Shaping a minibinder against a Ferroglobus placidus protease

A phenylalanine sits in a loop of the hydrogenase maturation protease from Ferroglobus placidus, near a helical stretch rich in valine, leucine and isoleucine. This largely greasy surface is the target site for a 65-residue minibinder. All structures and outcomes here come from prediction, and no affinity has been measured.

Target sequence: MSRRLLVLGVGNPLAGDDAVGIEVVKRLKKLELPEEVDLIEGGTLSFQLINFFDNYDKIVVVDAVKTGRKPGSVVRLEMNEFFDFSKISVLTSHDFDFFTVAKVLSMIREIPEIVVIGVEVENLSGFEMSDSVRKSINEAVKKILEEINHSLSK

Starting binder: MTKAELQKRIEELLVRAVAVYHEIEEVEAALGPAAPFDPEFQRLEREFKRLKDEIEESVEAFKAA

Modelled complex:
């Protein structure tokens, strides 16, 4: 199957652990990935999000998460799991983002498969990424590569 | 309006809401704590609220159509 995949890193590159999604995508850009895979650092691209839904079969979102696990833990969540867990934060005006758009669209049309590779954060208020989160970047990259390989093998 | 027309409407509203949200973020980045007192920021916040309300209303109409 000729699936089109997007790996989208979201977050604020200037906000400590919230930069992790951007950093993971930067690491992936140094690798040779299949042509079916596009990599986007998602800071200013949210006005193009609806185009992503038309052009990809699957979107892997890389993001800082707070789920109650140890900081630096790397988790894989499907869209339903992520929305149910974080729906309060998604509904606020301060969290109008990719997931808000995805939730609205899922109510009115078919959307791509969405998987979140989340890195549990330690500190969102610091300027520097915490050691626990920084050490998790290689594990996050590995999980994304496994996701890509699984998606393209069938 | 038909479901197809409402879907197109909701998608257009989402594009506009994302654009306004990013303008708000730009003003916040430029002005910091002064942003809530800026007339452009206040206008953008009202527009964002209007768009959010219209999206919610249109989604409800879509479900009913």
């Amino acid at each position: 199957m000729s699936r089109r995949l997007l790996v989208l890193g979201v977050g604020n590159p200037l906000a400590g652990d919230d930069a992790v999604g951007i950093e993971v995508v930067k690491r992936l850009k140094k690798l040779e990935l299949p042509e079916e895979v596009d990599l986007i650092e998602g800071g200013t691209l949210s006005f193009q999000l609806i185009n992503f839904f038309d052009n990809y079969d699957k979107i892997v979102v890389v993001d800082a998460v707070k789920t109650g696990r140890k900081p630096g833990s790397v988790v894989r969540l499907e869209m339903n799991e992520f929305f149910d867990f974080s729906k309060i934060s998604v509904l606020t005006s301060h969290d109008f983002d990719f997931f808000t758009v995805a939730k609205v669209l899922s109510m009115i049309r078919e959307i791509p498969e969405i998987v979140v590779i989340g890195v549990e954060v330690e500190n969102l208020s610091g300027f520097e990424m915490s050691d626990s989160v920084r050490k998790s970047i290689n594990e996050a990259v590995k999980k994304i590569l496994e996701e890509i390989n699984h998606s393209l093998s069938k | 309006m038909t479901k197809a027309e409402l879907q197109k409407r909701i998608e257009e509203l989402l594009v506009r809401a994302v654009a306004v949200y990013h303008e708000i973020e730009e003003v916040e980045a430029a002005l910091g704590p002064a942003a809530p007192f800026d007339p452009e920021f206040q206008r953008l916040e009202r527009e964002f609220k209007r768009l959010k309300d219209e999206i919610e209303e249109s989604v409800e109409a879509f479900k009913a159509a």

The binder's first helix runs past the target's I108, L105, V104 and the loop phenylalanine, F96, while its second helix also reaches F96 and I108. Each variant makes replacements in the binder and is compared with the best design so far, initially the starting sequence.

1. What does L14E do? L14, in the binder's first helix, rests against the target's V101, V104 and L105. Prediction: the modelled interface deteriorates sharply, and no reliable binding pose emerges. Glutamate probably pays heavily for burying its charge among side chains that offer it no polar partner.

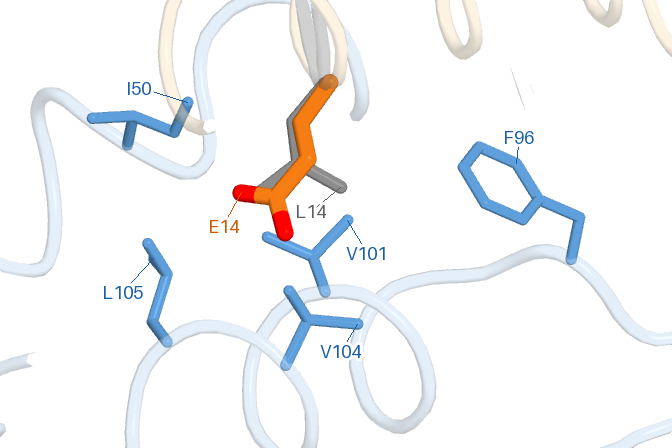
L14E near target V101, V104 and L105, with the old side chain in gray, the new one in orange and target residues in blue. These views use one predicted model apiece and draw its polar contacts as dashes; some don't hold up in repeat predictions, and the text doesn't count them.

2. How does K52R+F62Y fare? In the second helix, K52 grazes target L91 and F62 lies against target I108. Prediction: the modelled interface is about as good as before, and neither replacement is kept. R52 meets target I88, S89 and L91, hydrogen bonding to the backbone of the latter two. Y62 holds the I108 contact and bonds to that residue's backbone. Extra hydrogen bonds need not bring a net gain, perhaps because they displace bonds to water.

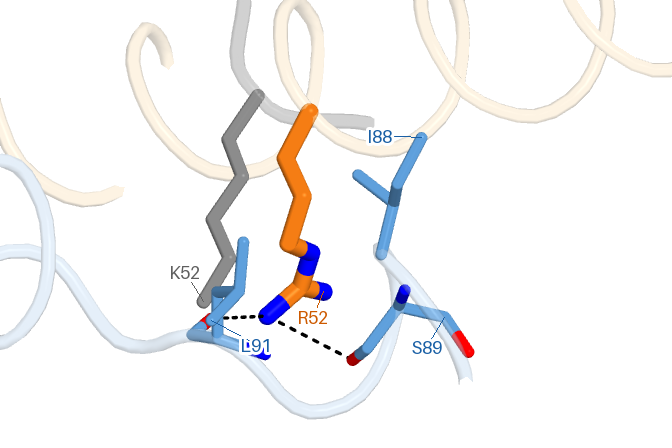
K52R beside target I88, S89 and L91.

3. What happens with I10M? The binder's I10 presses on target I108 from the first helix. Prediction: the variant is far less likely to bind, by the model, which finds no dependable pose. Methionine is also hydrophobic, so the loss may reflect shape, with a flexible chain standing in for a compact, branched one.

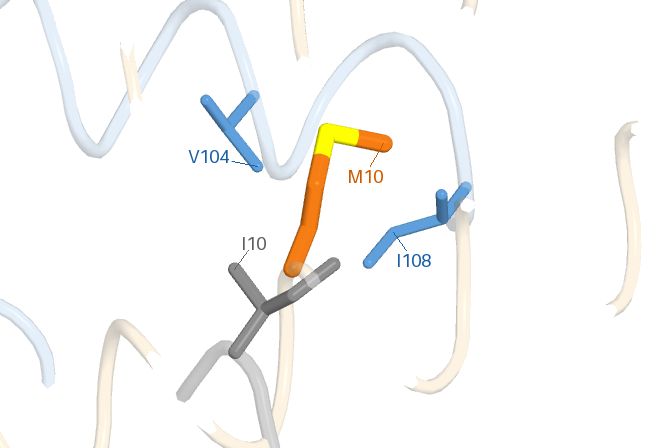
I10M with target V104 and I108.

4. What is the effect of F62A? The ring of F62 meets target I108 near the end of the binder's second helix. Prediction: a large deterioration leaves the modelled complex without a settled arrangement. Alanine is likely too short to cover I108 or fill the space the ring vacates.

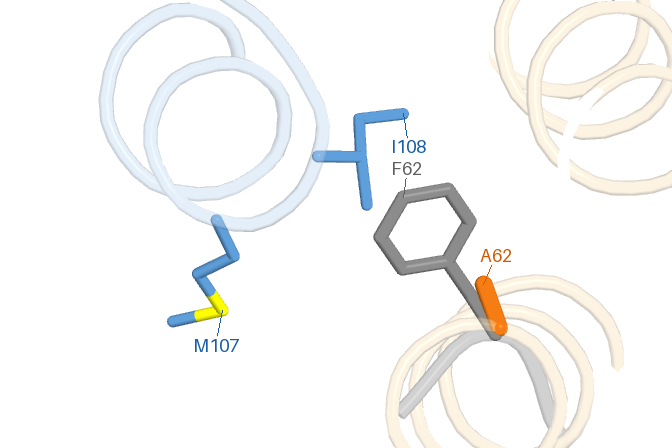
F62A next to target M107 and I108.

5. Where does Q7L+I10W lead? Both Q7 and I10 touch target I108 from the first helix. Prediction: binding becomes much less likely, and the model cannot place the binder with confidence. Tryptophan may crowd a spot that isoleucine fits closely, although its effect cannot be separated from that of Q7L.

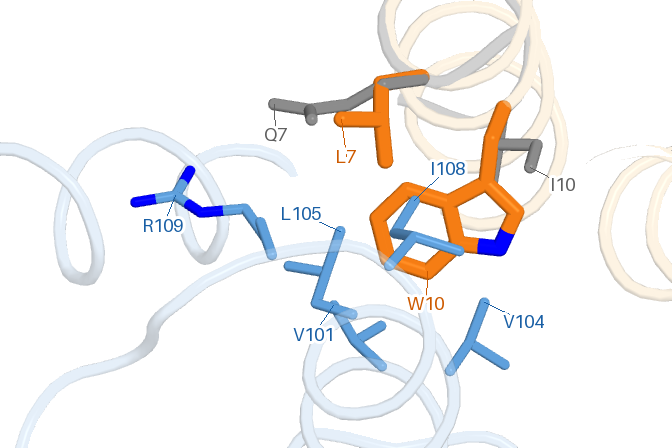
Q7L+I10W facing target V104, L105, I108 and R109.

6. How does the model respond to F62M? This replaces the binder's aromatic contact with target I108 by a flexible, sulfur-containing chain. Prediction: the modelled interface is far poorer, with no trustworthy pose. Methionine preserves much more bulk than alanine, which suggests that the broad, rigid face of a ring matters here.

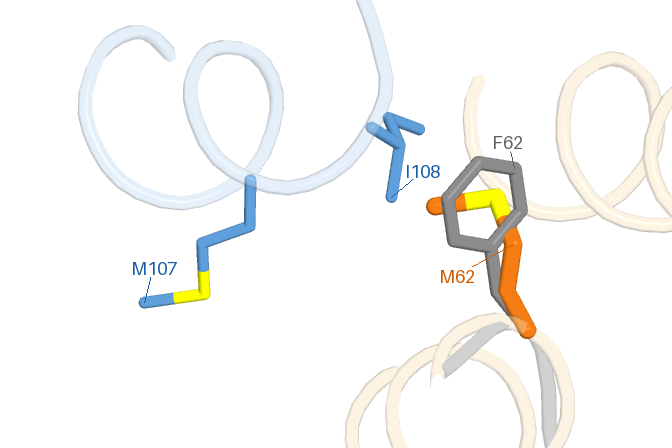
F62M alongside target M107 and I108.

7. What comes of Q7D+K52Y? Q7 leans on target I108, while K52, on the other helix, only brushes target L91. Prediction: by the model, the variant is much less likely to bind and has no clear docking position. Aspartate brings a charge close to a hydrophobic residue, and tyrosine adds rigid bulk beside a loop. Either could be responsible.

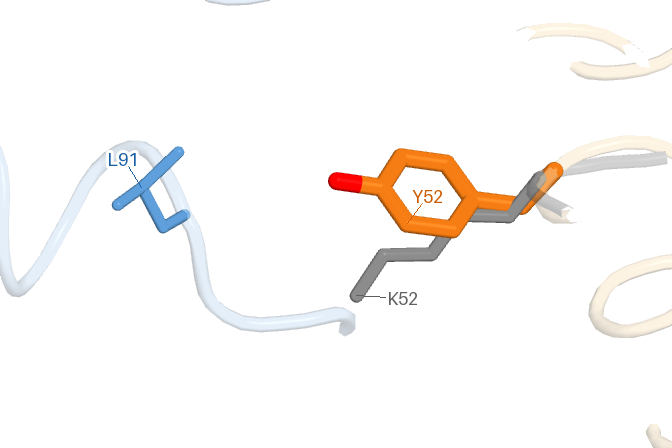
K52Y near target L91.

8. What does F48K change? F48, in the second helix, sits against target S93 and F96. Prediction: the modelled interface holds roughly level, and the replacement is not adopted. K48 still touches F96 and forms a salt bridge with target D95. Elsewhere, binder E25 gains a hydrogen bond to target H94, while binder V18 loses touch with F96. Lysine may be tolerated because its carbon chain can lie against the ring while its charge finds a partner.

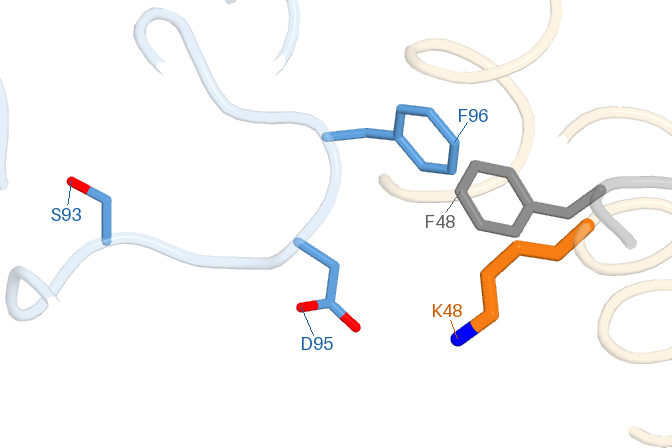
F48K among target S93, D95 and F96.

9. What about I10L? The binder's I10, in contact with target I108, becomes its isomer, with the branch one carbon farther from the backbone. Prediction: the modelled interface deteriorates severely, and no convincing pose remains. Size and greasiness hardly change, so this result, like I10M, points to a need for isoleucine's particular shape.

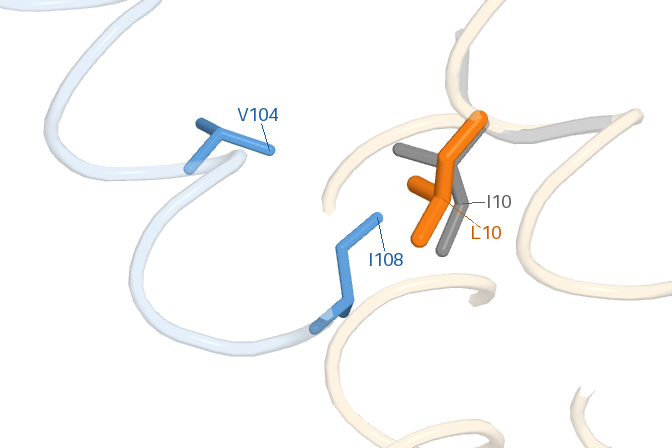
I10L with target V104 and I108.

10. How does L14D+F62L turn out? L14 nestles against target V101, V104 and L105, and F62 against target I108. Prediction: the model rates binding far less likely and settles on no pose. Both replacements resemble earlier losses, one putting an acid on the hydrophobic patch and the other removing the ring. Their separate costs are unknown.

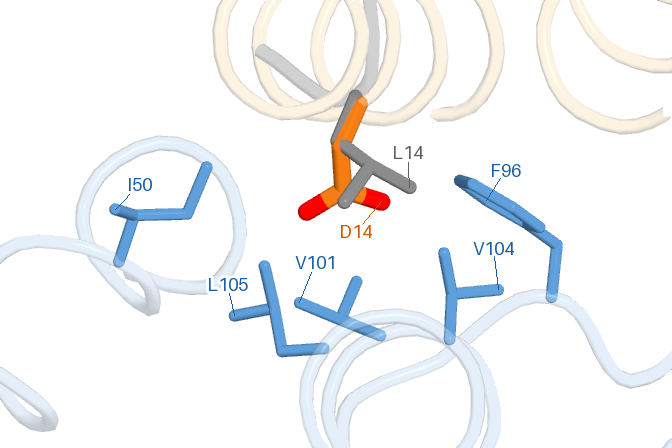
L14D facing target I50, F96, V101, V104 and L105.

11. What follows from H22R? H22, in the first helix, makes only glancing contact with target S46. Prediction: the modelled interface improves, and this variant becomes the best design so far. R22 skims target L45, S46 and F47. Arginine's longer reach may suit this edge of the site, but such light contacts do not really explain the gain. The next variants all start from the design carrying H22R.

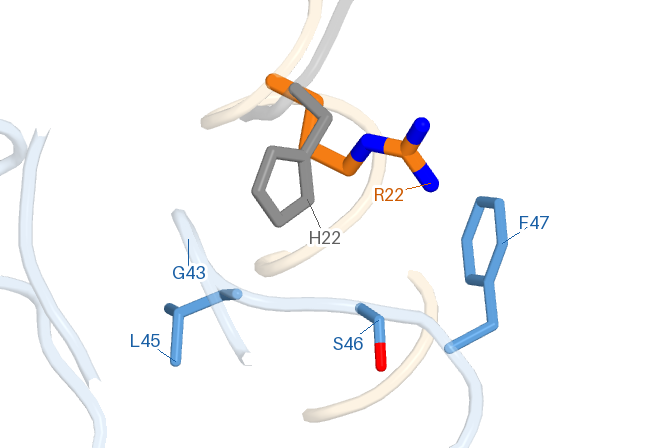
H22R beside target L45, S46 and F47.

12. What is the result of F62Q? Here the binder's ring against target I108 gives way to a polar amide. Prediction: the variant is far less likely to bind, by the model, and its placement is unreliable. Glutamine offers neither a ring nor much hydrophobic surface. Among the replacements tried here, only tyrosine has been tolerated, consistent with a need for an aromatic side chain.

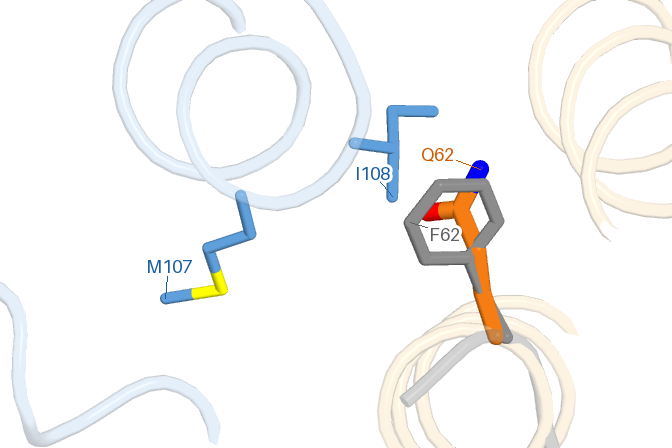
F62Q near target M107 and I108.

13. How does E25Q play out? E25, in the binder's first helix, just reaches target T44. Prediction: there is little change in the modelled interface, so E25 stays. Q25 makes no lasting contact with the target. Binder Y21 gains a hydrogen bond to the backbone of target F96, while binder V59 loses its contact with target M107. The charge at position 25 seems to contribute little.

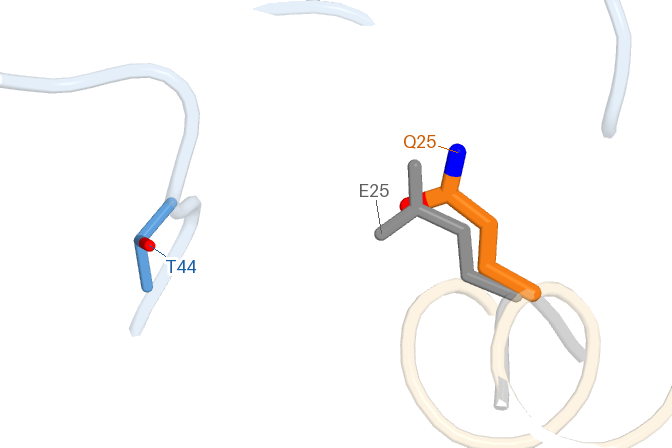
E25Q with target T44.

14. And what of E28Q? E28, farther along the same helix, lightly touches target H94. Prediction: binding looks about as likely as before, and the replacement is set aside. Q28 has no consistent partner on the target, though binder R22 now rests on target L45 and hydrogen bonds to its backbone. Position 28 probably lies far enough toward the rim to accept either an acid or an amide.

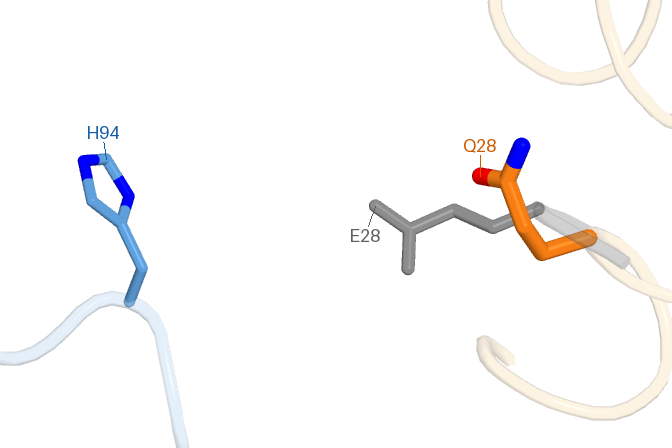
E28Q with target H94.

15. What happens under E11D+R22L? In the first helix, E11 forms a salt bridge with target R109, and R22 skirts target L45, S46 and F47. Prediction: the modelled interface deteriorates greatly, leaving no credible pose. Aspartate keeps the charge but may be too short to reach R109 well. Leucine also removes the arginine that helped earlier, so the blame cannot be assigned to one replacement.

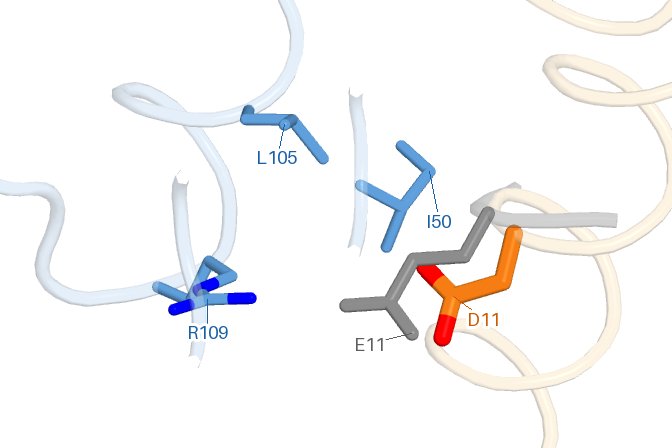
E11D near target I50, L105 and R109.

16. How does I10D+V18F do? The binder's I10 contacts target I108, and its V18 fits against target L45, S46 and F96. Prediction: the chance of binding falls steeply in the model, which yields no well-defined pose. Position 10 has already rejected much milder changes, so aspartate could account for the loss alone. Phenylalanine might crowd the loops around position 18, but this pair cannot establish that.

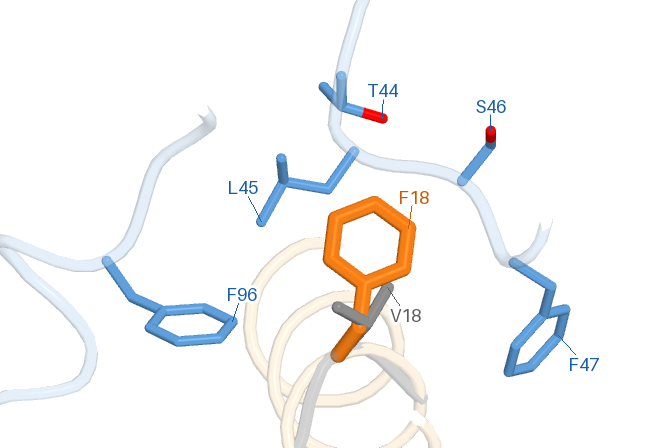
V18F among target L45, S46, F47 and F96.

17. What does E56I bring? E56, in the second helix, lies against target I88. Prediction: the modelled interface is essentially no better or worse, and E56 is retained. I56 touches both I88 and S89 on the target. Binder Y21 and F48 pick up contacts with target F47 and L91, respectively, while binder V18 loses target S46. Glutamate's carbon chain may already supply what packing this position needs.

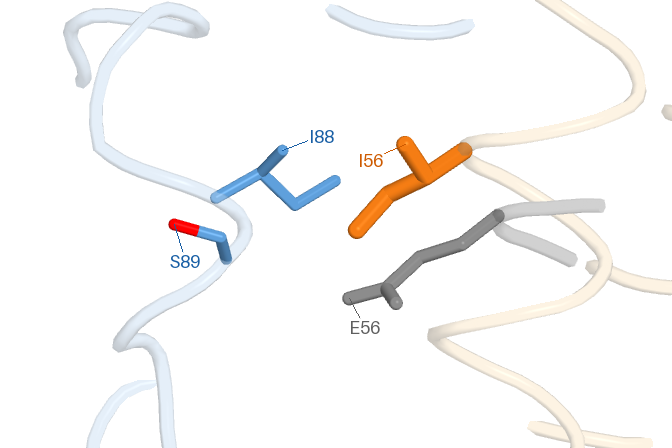
E56I beside target I88 and S89.

18. What is the outcome of K52E+I55F? In the best design so far, K52 rests on target L91 and I55 on target V104, both from the second helix. Prediction: the modelled interface suffers a major decline, with no pose the model can support. A negative charge may sit poorly by the target's loop, or phenylalanine may overfill the space beside V104. The pair leaves both explanations open.

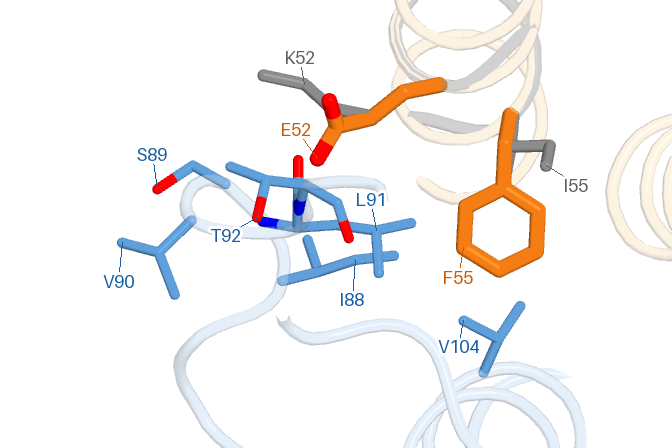
K52E+I55F near target I88, L91 and V104.

19. Where does Y21H+K52M take the design? Y21, in the first helix, contacts target L45, S93 and F96, while K52 lies on target L91. Prediction: this variant is more likely to bind, by the model, and both replacements are kept. H21 stays against S93 and F96 and hydrogen bonds to the backbone of each. M52 nestles against target I88 and F96. Binder I24, E28 and K49 also gain contacts with target S93, H94 and S89, respectively. A smaller polar ring and an uncharged, flexible chain plausibly fit around F96 more closely, though neither replacement is tested alone.

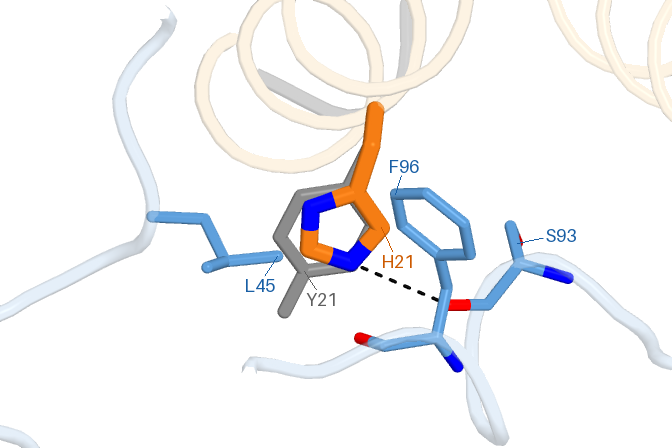
Y21H with target L45, S93 and F96.

The best design overall carries Y21H+H22R+K52M. Its modelled interface is far better than that of the starting binder, and the model is confident in it.

Final binder: MTKAELQKRIEELLVRAVAVHREIEEVEAALGPAAPFDPEFQRLEREFKRLMDEIEESVEAFKAA

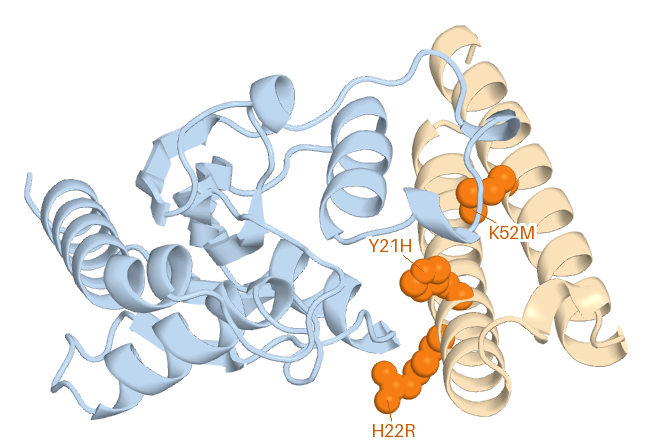
The final complex, with the target in pale blue, the binder in pale orange and the side chains that differ from the start as orange spheres.

For this target, the predictions favor a closely fitted hydrophobic core. Target I108 is best served by isoleucine at binder position 10 and an aromatic ring at 62, while target V104 and L105 suit leucine at 14. Avoid an acid at 14, a nonaromatic side chain at 62, and even conservative replacements at 10. Glutamate at binder position 11, paired with target R109, is worth preserving, as are the binder's Q7, V18 and I55, although the evidence for these comes only from combined replacements.

Around target F96 and the residues leading up to it, the predictions favor binder histidine at 21 together with methionine at 52, combining backbone hydrogen bonds with hydrophobic packing. Arginine is preferred at binder position 22, near target L45 to F47. Binder positions 25, 28, 48 and 56 accept the alternatives tried without a clear predicted gain. The modelled interface has room for variation at these positions, provided the side chains facing the target's hydrophobic helix keep their fit.